Interviewer: The target is the polymerase beta nucleotidyltransferase domain-containing protein from Candidatus Hakubella thermalkaliphila.

Target sequence: MVSGETMTRIKLPAQELERLKVGLVYIFGSQTLGIQTPLSDIDIGIVFFDRKILDDFRMRRKTYTELYDVFADIFPTTLEKELDLVFLQQTPLDFQYDGIVKGKILDQRDPKFRVDYEEQILVSI

Starting nanobody: QLQLVESGGGLVQAGGSMRLSCAASRNIDYYSTGWHRQAPGKQRELVAKINFFGTDSADSVKGRFTISRDNTKNTVYLQMNSLKVEDTAVYYCAARYFGRISKYWGQGTQVTVSS

Co-folded model of the target and the binder:
């Protein structure tokens, strides 16, 4: 399940994402630029409904491990094809802007939340 | 333009420990960085990686190898414990800015584990 069209229709485990308070999931990089190869890395950006889940360092590390496992199960990786995961709300605004402009939505729990988040980043630049 | 220089490799007895260092020529805060290794006649494989949010490592080294990063020194470390002969390889440092295709590689450092 690795075609470009298949990537945009991949079903994510809604119960797990909901439990972890995930609001948006973006995919970036070569996966969205149309130059995908077998060696292309898989870059995932996460936006949480409530940033407070990120305030506690131990909880943040635990959440990272759980989400990494979720996406590692979904996206088959190889020795040369790596998975990378970032929490967008913990990155600088210009990083988030690049993610919004160049990334592609894999999942959104609430379309209004997506619009509000993206608008907030765009007006802050 | 990011340059990566590995150090710390060498000869070690099985069961021993070794620490590899990778010095970056500039700030690596928003890079995914890590270590790969290549044994003779084998394909290069990921050993461990670290970014700002967390780490991941190959099953074959979990519990034995620990990756860490000192951002004030732009340096990535690989602490290797309980070394096995199978860990013999050239170890390469790698870094990639999130969302970009290009990776930067060090020149590699040889690790040889003798029985």
């Amino acid at each position: 399940m690795v075609s470009g069209e298949t990537m945009t229709r991949i079903k994510l485990p809604a119960q797990e994402l909901e439990r972890l308070k995930v609001g948006l999931v973006y995919i970036f990089g070569s996966q969205t630029l149309g130059i995908q190869t077998p060696l292309s890395d898989i870059d995932i950006g996460i936006v949480f409904f409530d940033r407070k889940i990120l305030d506690d360092f131990r909880m943040r590390r635990k959440t990272y491990t759980e989400l990494y496992d979720v996406f590692a199960d979904i996206f088959p990786t190889t020795l040369e094809k790596e998975l990378d995961l970032v929490f967008l709300q913990q990155t600088p605004l210009d990083f988030q802007y690049d993610g919004i402009v160049k990334g592609k939505i894999l999942d959104q729990r609430d379309p209004k939340f997506r619009v509000d988040y993206e608008e907030q980043i765009l007006v802050s630049i | 333009q990011l340059q990566l220089v590995e150090s710390g490799g060498g000869l070690v007895q099985a069961g021993g420990s070794m620490r590899l260092s990778c010095a970056a020529s500039r700030n690596i805060d928003y890079y995914s960085t890590g270590w790969h290794r290549q044994a003779p006649g084998k394909q290069r494989e990921l050993v461990a990686k670290i970014n700002f949010f967390g780490t991941d490592s190959a099953d074959s080294v979990k519990g034995r190898f620990t990756i860490s990063r000192d951002n004030t020194k732009n340096t990535v470390y690989l602490q290797m414990n309980s070394l096995k002969v199978e860990d013999t390889a050239v170890y390469y440092c790698a870094a990639r800015y999130f969302g970009r295709i290009s990776k930067y590689w060090g020149q590699g450092t040889q690790v040889t584990v003798s029985s």

Designer: Every structure and binding outcome here is predicted by computation, not measured.

Interviewer: What do the binder mutations Phe98→Tyr and Lys103→Ile do in CDR3?

Designer: Phe98 rests against target residues including Phe28, Val86 and Phe95, while Lys103 forms salt bridges with target Asp41 and Glu82. The mutant is expected to reduce affinity sharply, so the starting design remains our template. No reliable pose emerges. A buried hydroxyl or lost charge pairing could be responsible.

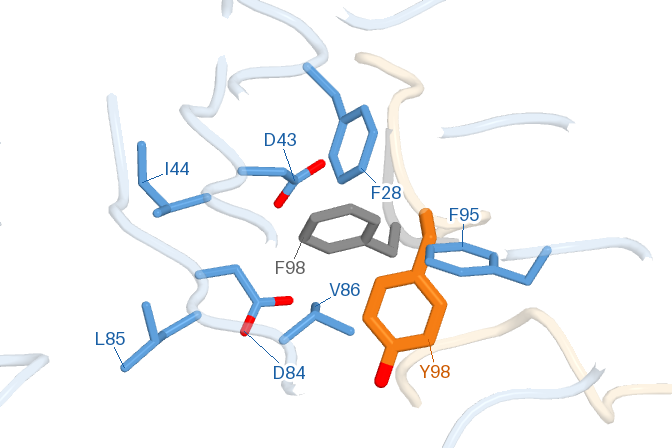
Phe98→Tyr near target Phe28, Val86 and Phe95, with the old side chain gray, the new orange and target residues blue. The close-ups each come from a single predicted structure, whose polar contacts are dashed; the text goes by what most predictions agree on, which may be fewer bonds.

Interviewer: And Gly99→Tyr, next door?

Designer: The glycine only grazes target Phe28, Gly29 and Asp43. Predicted affinity is essentially unchanged, and the template stays. Tyrosine reaches target Phe28, Phe95, Asp98 and Gly99 and hydrogen-bonds to Phe95's backbone, but losses elsewhere may cancel those gains.

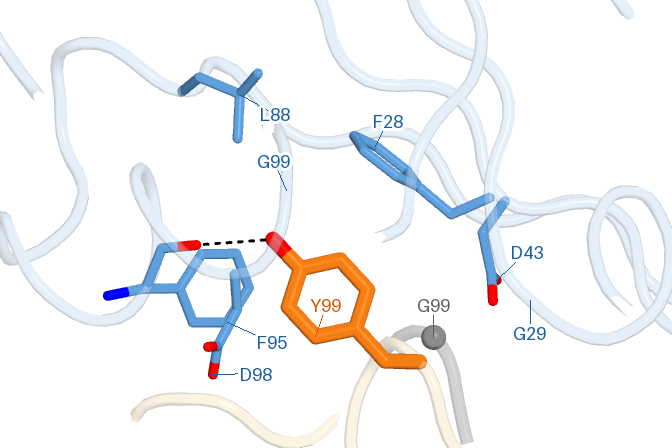
Gly99→Tyr near target Phe28, Phe95 and Asp98.

Interviewer: What about Tyr97→Met with Phe98→Lys?

Designer: Both original CDR3 rings touch target Phe95. This mutant underperforms badly in silico and is dropped. Its pose is uncertain, though putting a charge among hydrophobic side chains is plausibly costly.

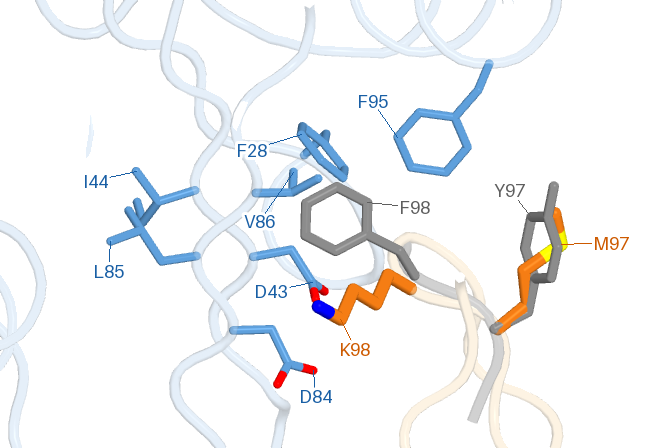
Tyr97→Met and Phe98→Lys near target Phe28, Val86 and Phe95.

Interviewer: How does Gly99→Met fare?

Designer: Replacing that lightly engaged glycine leaves expected affinity about level, so the template stands. Methionine meets the same target residues as tyrosine. Binder Arg100 pairs with target Asp98 but approaches the like-charged target Lys102, perhaps an even trade.

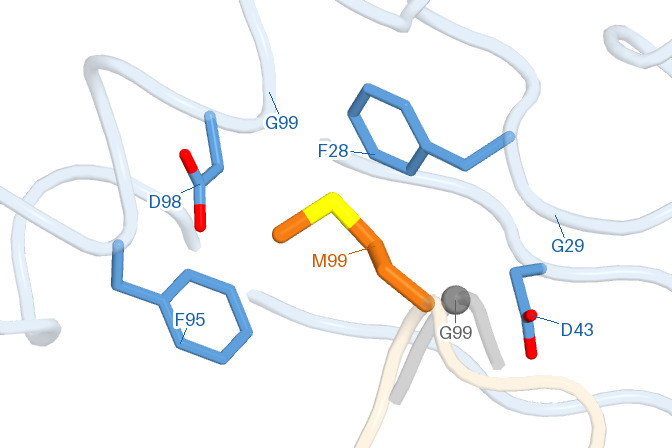
Gly99→Met beside target Phe28, Phe95 and Asp98.

Interviewer: And Phe98→Ile?

Designer: The ring contacts target Phe28, Asp43, Ile44, Asp84, Val86 and Phe95. The mutation is expected to enhance affinity and enters the template. Isoleucine keeps all those partners except Ile44. A compact, branched hydrophobe may fit more comfortably here.

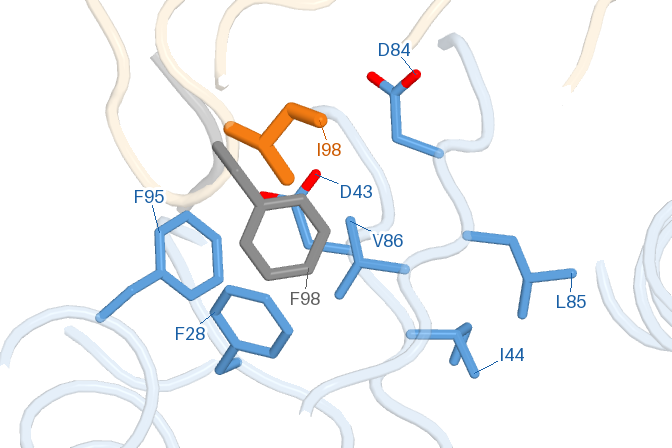
Phe98→Ile among target Phe28, Ile44, Val86 and Phe95.

Interviewer: What does Gly99→Phe do on that template?

Designer: The glycine's backbone now hydrogen-bonds to target Asp43. The mutant underperforms severely in silico, so glycine stays. The ring reaches target Phe28, Leu88 and Phe95, but the backbone bond disappears and binder Arg100 nears target Lys102. Bulk may strain the loop beside Ile98, whereas tyrosine and methionine are tolerated beside Phe98.

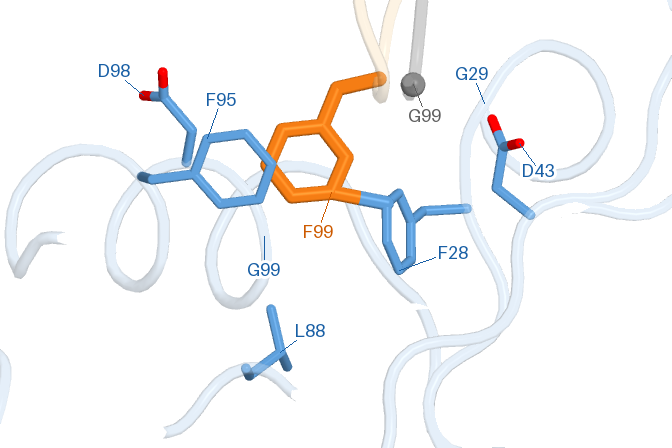
Gly99→Phe near target Phe28, Asp43 and Phe95.

Interviewer: What about Ile98→Val?

Designer: Isoleucine sits against the target's Phe28, Val86 and Phe95 cluster. Valine is expected to reduce affinity and is not kept. It retains the same partners, although binder Tyr30 loses target Phe95. The shorter side chain probably fills the space less well.

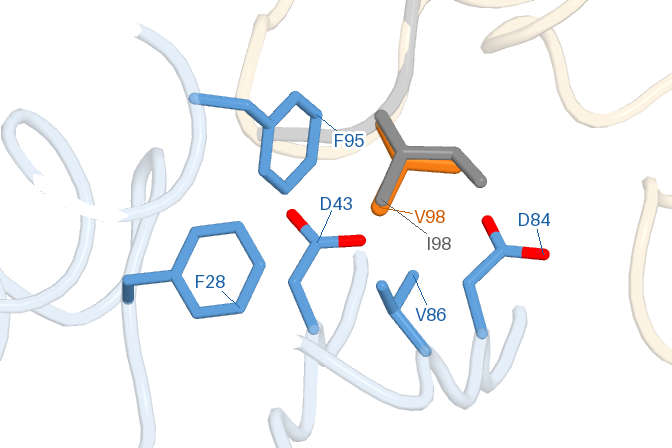
Ile98→Val among target Phe28, Val86 and Phe95.

Interviewer: In CDR2, what about Lys49→Trp with Asp56→Ile?

Designer: Both original residues touch target Tyr68, and Lys49 also bonds to target Asp84 and the Leu83 backbone. The pair underperforms in silico and is set aside. Ile56 lies against target Tyr64 and Tyr68, but tryptophan makes only glancing contact. Losing lysine's polar bonds may outweigh the added hydrophobic contact.

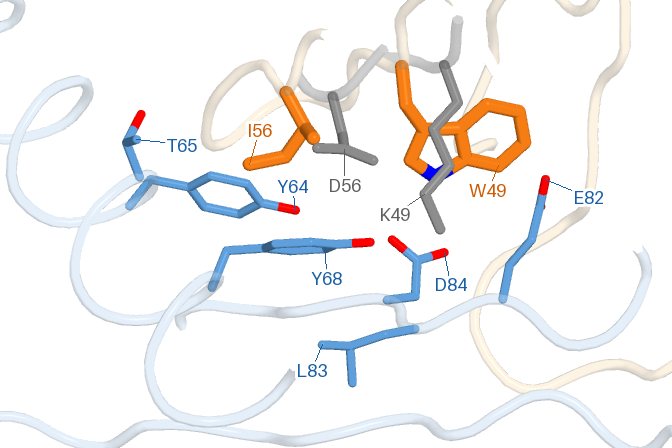
Lys49→Trp and Asp56→Ile near target Tyr64, Tyr68 and Asp84.

Interviewer: And Asn51→Tyr with Ile98→Asn?

Designer: Asn51, in CDR2, hydrogen-bonds to target Tyr64 and the Leu85 backbone, while Ile98 occupies the hydrophobic cluster. Predicted affinity falls steeply, and neither is kept. Without a dependable pose, crowding at 51 and misplaced polarity at 98 remain guesses.

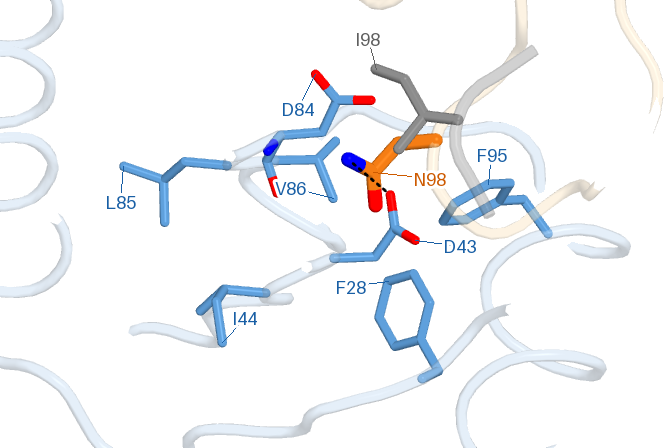
Ile98→Asn among target Phe28, Val86 and Phe95.

Interviewer: How about Asp56→Gln alone?

Designer: Aspartate leans on target Tyr68. The mutant outperforms in silico and becomes the template. Glutamine touches the same tyrosine, so contacts don't explain the gain. Shedding negative charge may help against this acidic site.

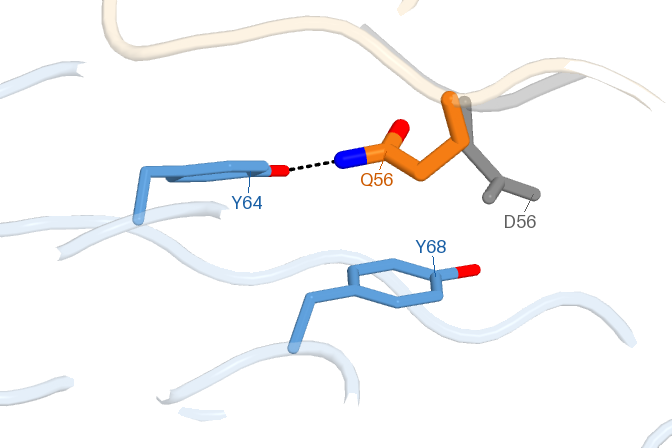
Asp56→Gln beside target Tyr64 and Tyr68.

Interviewer: What follows from Ser57→Tyr with Gly99→Phe?

Designer: Ser57, in CDR2, has no lasting target contact, and Gly99 bonds to target Asp43. The pair is expected to reduce affinity greatly and is discarded. Tyr57 finds no partner either. Phe99 keeps the backbone bond here, suggesting that preserving it is not enough.

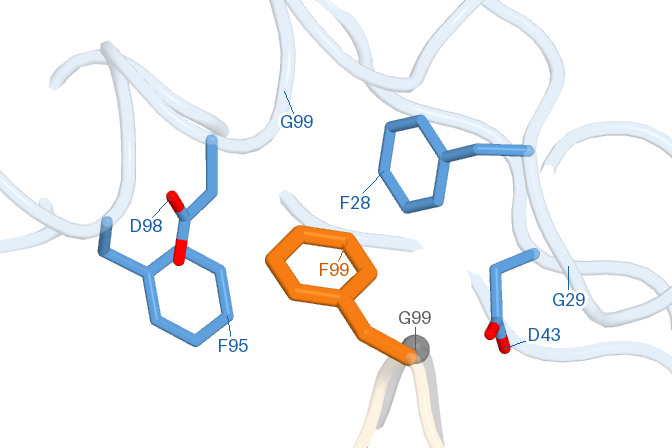
Gly99→Phe beside target Phe28, Asp43 and Phe95.

Interviewer: And Tyr30→Leu, in CDR1, with Asn51→Gln?

Designer: Tyr30 covers target Thr91, Pro92 and Phe95, while Asn51 links target Tyr64 and Leu85. The mutant underperforms in silico, leaving the template unchanged. Leucine keeps tyrosine's partners, but glutamine trades the Leu85 bond for bonds to target Asp84 and the Leu83 backbone. Its extra length may suit this strand less well.

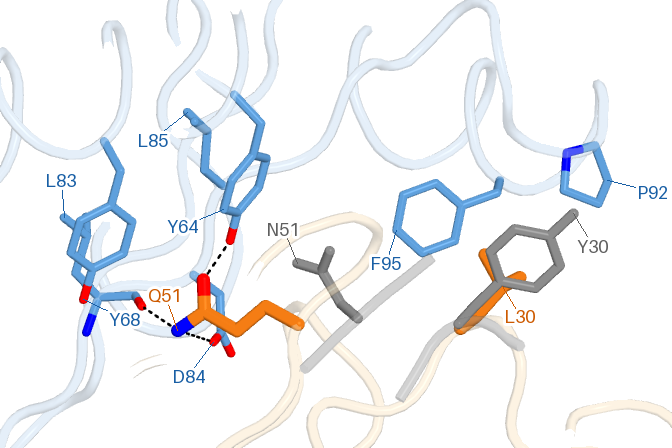
Tyr30→Leu and Asn51→Gln with target Tyr64, Leu85 and Pro92.

Interviewer: What if Asn51→Gln accompanies Gly99→Phe?

Designer: Asn51 bonds to target Tyr64 and Leu85, and Gly99 to target Asp43. Expected affinity drops sharply, so both originals stay. There is no trustworthy pose to show why.

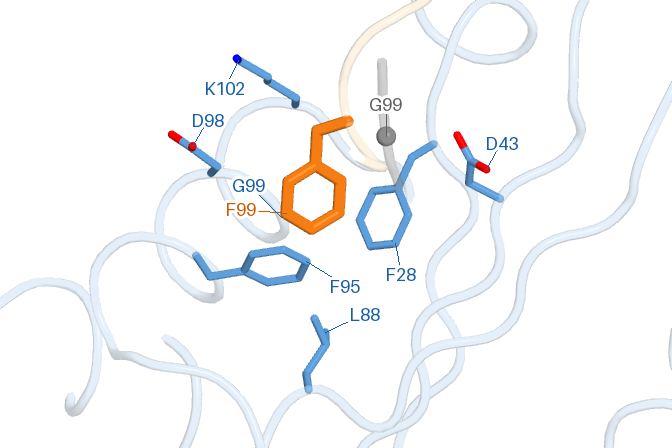
Gly99→Phe near target Asp43, Phe95 and Lys102.

Interviewer: And Gly54→Ile with Gln56→Lys, in CDR2?

Designer: Gly54 brushes target Tyr64, and Gln56 touches target Tyr68. The mutant roughly matches the template in silico and is not adopted. Ile54 contacts both tyrosines, and Lys56 hydrogen-bonds to Tyr68. However, the pose shifts, and binder Ser32 and His36 lose their bonds to target Asp84 and Glu82, possibly offsetting the gains.

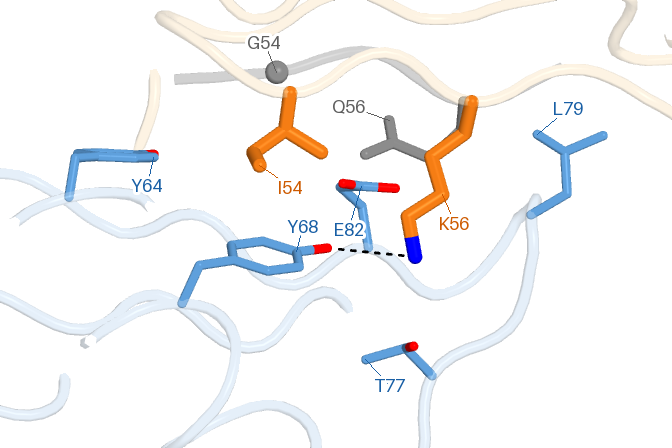
Gly54→Ile and Gln56→Lys near target Tyr64 and Tyr68, with the old binder overlaid on the new pose.

Interviewer: What about Gly99→Phe alone, now that Gln56 is present?

Designer: Glycine still bonds to target Asp43. The mutation is expected to reduce affinity markedly and is rejected. That bond survives and the ring gains hydrophobic contacts, but binder Ile101 loses target Ser30. Loop strain again seems plausible, though the contacts don't settle it.

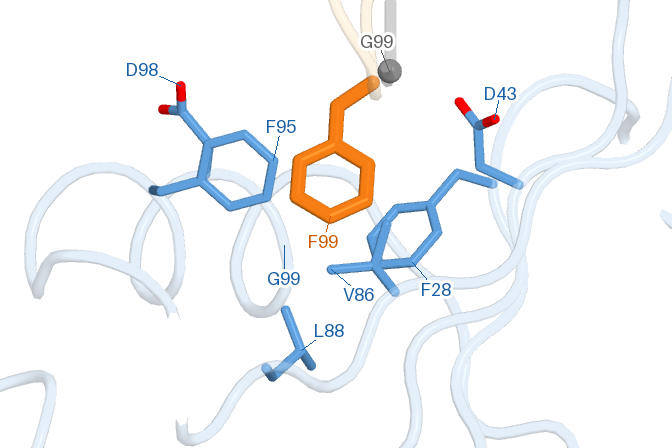
Gly99→Phe among target Phe28, Asp43, Leu88 and Phe95.

Interviewer: And Tyr30→Leu with Phe52→Ala?

Designer: Tyr30 lies on target Thr91, Pro92 and Phe95, while Phe52, in CDR2, skims target Arg60 and Gln90. The mutant outperforms in silico, and both mutations join the template. Leucine holds the same partners, and alanine has no steady contact. Trimming bulk may ease the fit, but neither mutation can be credited alone.

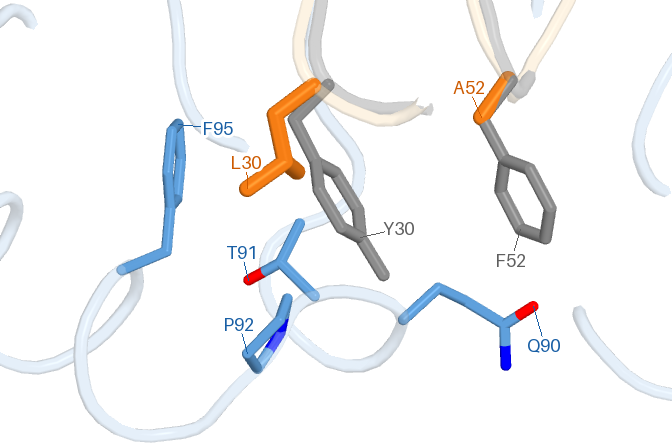
Tyr30→Leu and Phe52→Ala near target Gln90, Pro92 and Phe95.

Interviewer: Which design is best overall?

Designer: The one carrying Tyr30→Leu, Phe52→Ala, Asp56→Gln and Phe98→Ile, which far outperforms the start in silico: QLQLVESGGGLVQAGGSMRLSCAASRNIDLYSTGWHRQAPGKQRELVAKINAFGTQSADSVKGRFTISRDNTKNTVYLQMNSLKVEDTAVYYCAARYIGRISKYWGQGTQVTVSS

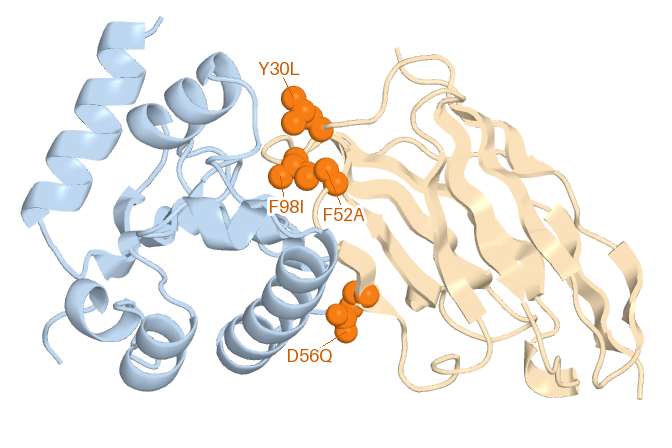
The final complex, with the target pale blue, the binder pale orange and mutated side chains as orange spheres.

Interviewer: What does this target want from a binder?

Designer: The predictions favor well-sized hydrophobes against target Phe28, Val86 and Phe95, with isoleucine preferred over phenylalanine or valine at binder position 98. Binder Leu30 and Tyr97 also cover Phe95, while binder Phe53 spans target Tyr64, Val86 and Phe87.

The target's acidic Asp41, Asp43, Glu82 and Asp84 are met by the binder's positive Lys49, Arg96 and Lys103, supported by hydrogen bonds from Ser32 and His36. Elsewhere on the binder, the predictions favor a short amide at 51, glutamine over aspartate at 56, and alanine at 52 together with Leu30.

They disfavor phenylalanine at 99 beside Ile98, and combinations that put polar groups at 98 or remove those lysines. Extra contacts alone do not reliably raise predicted affinity.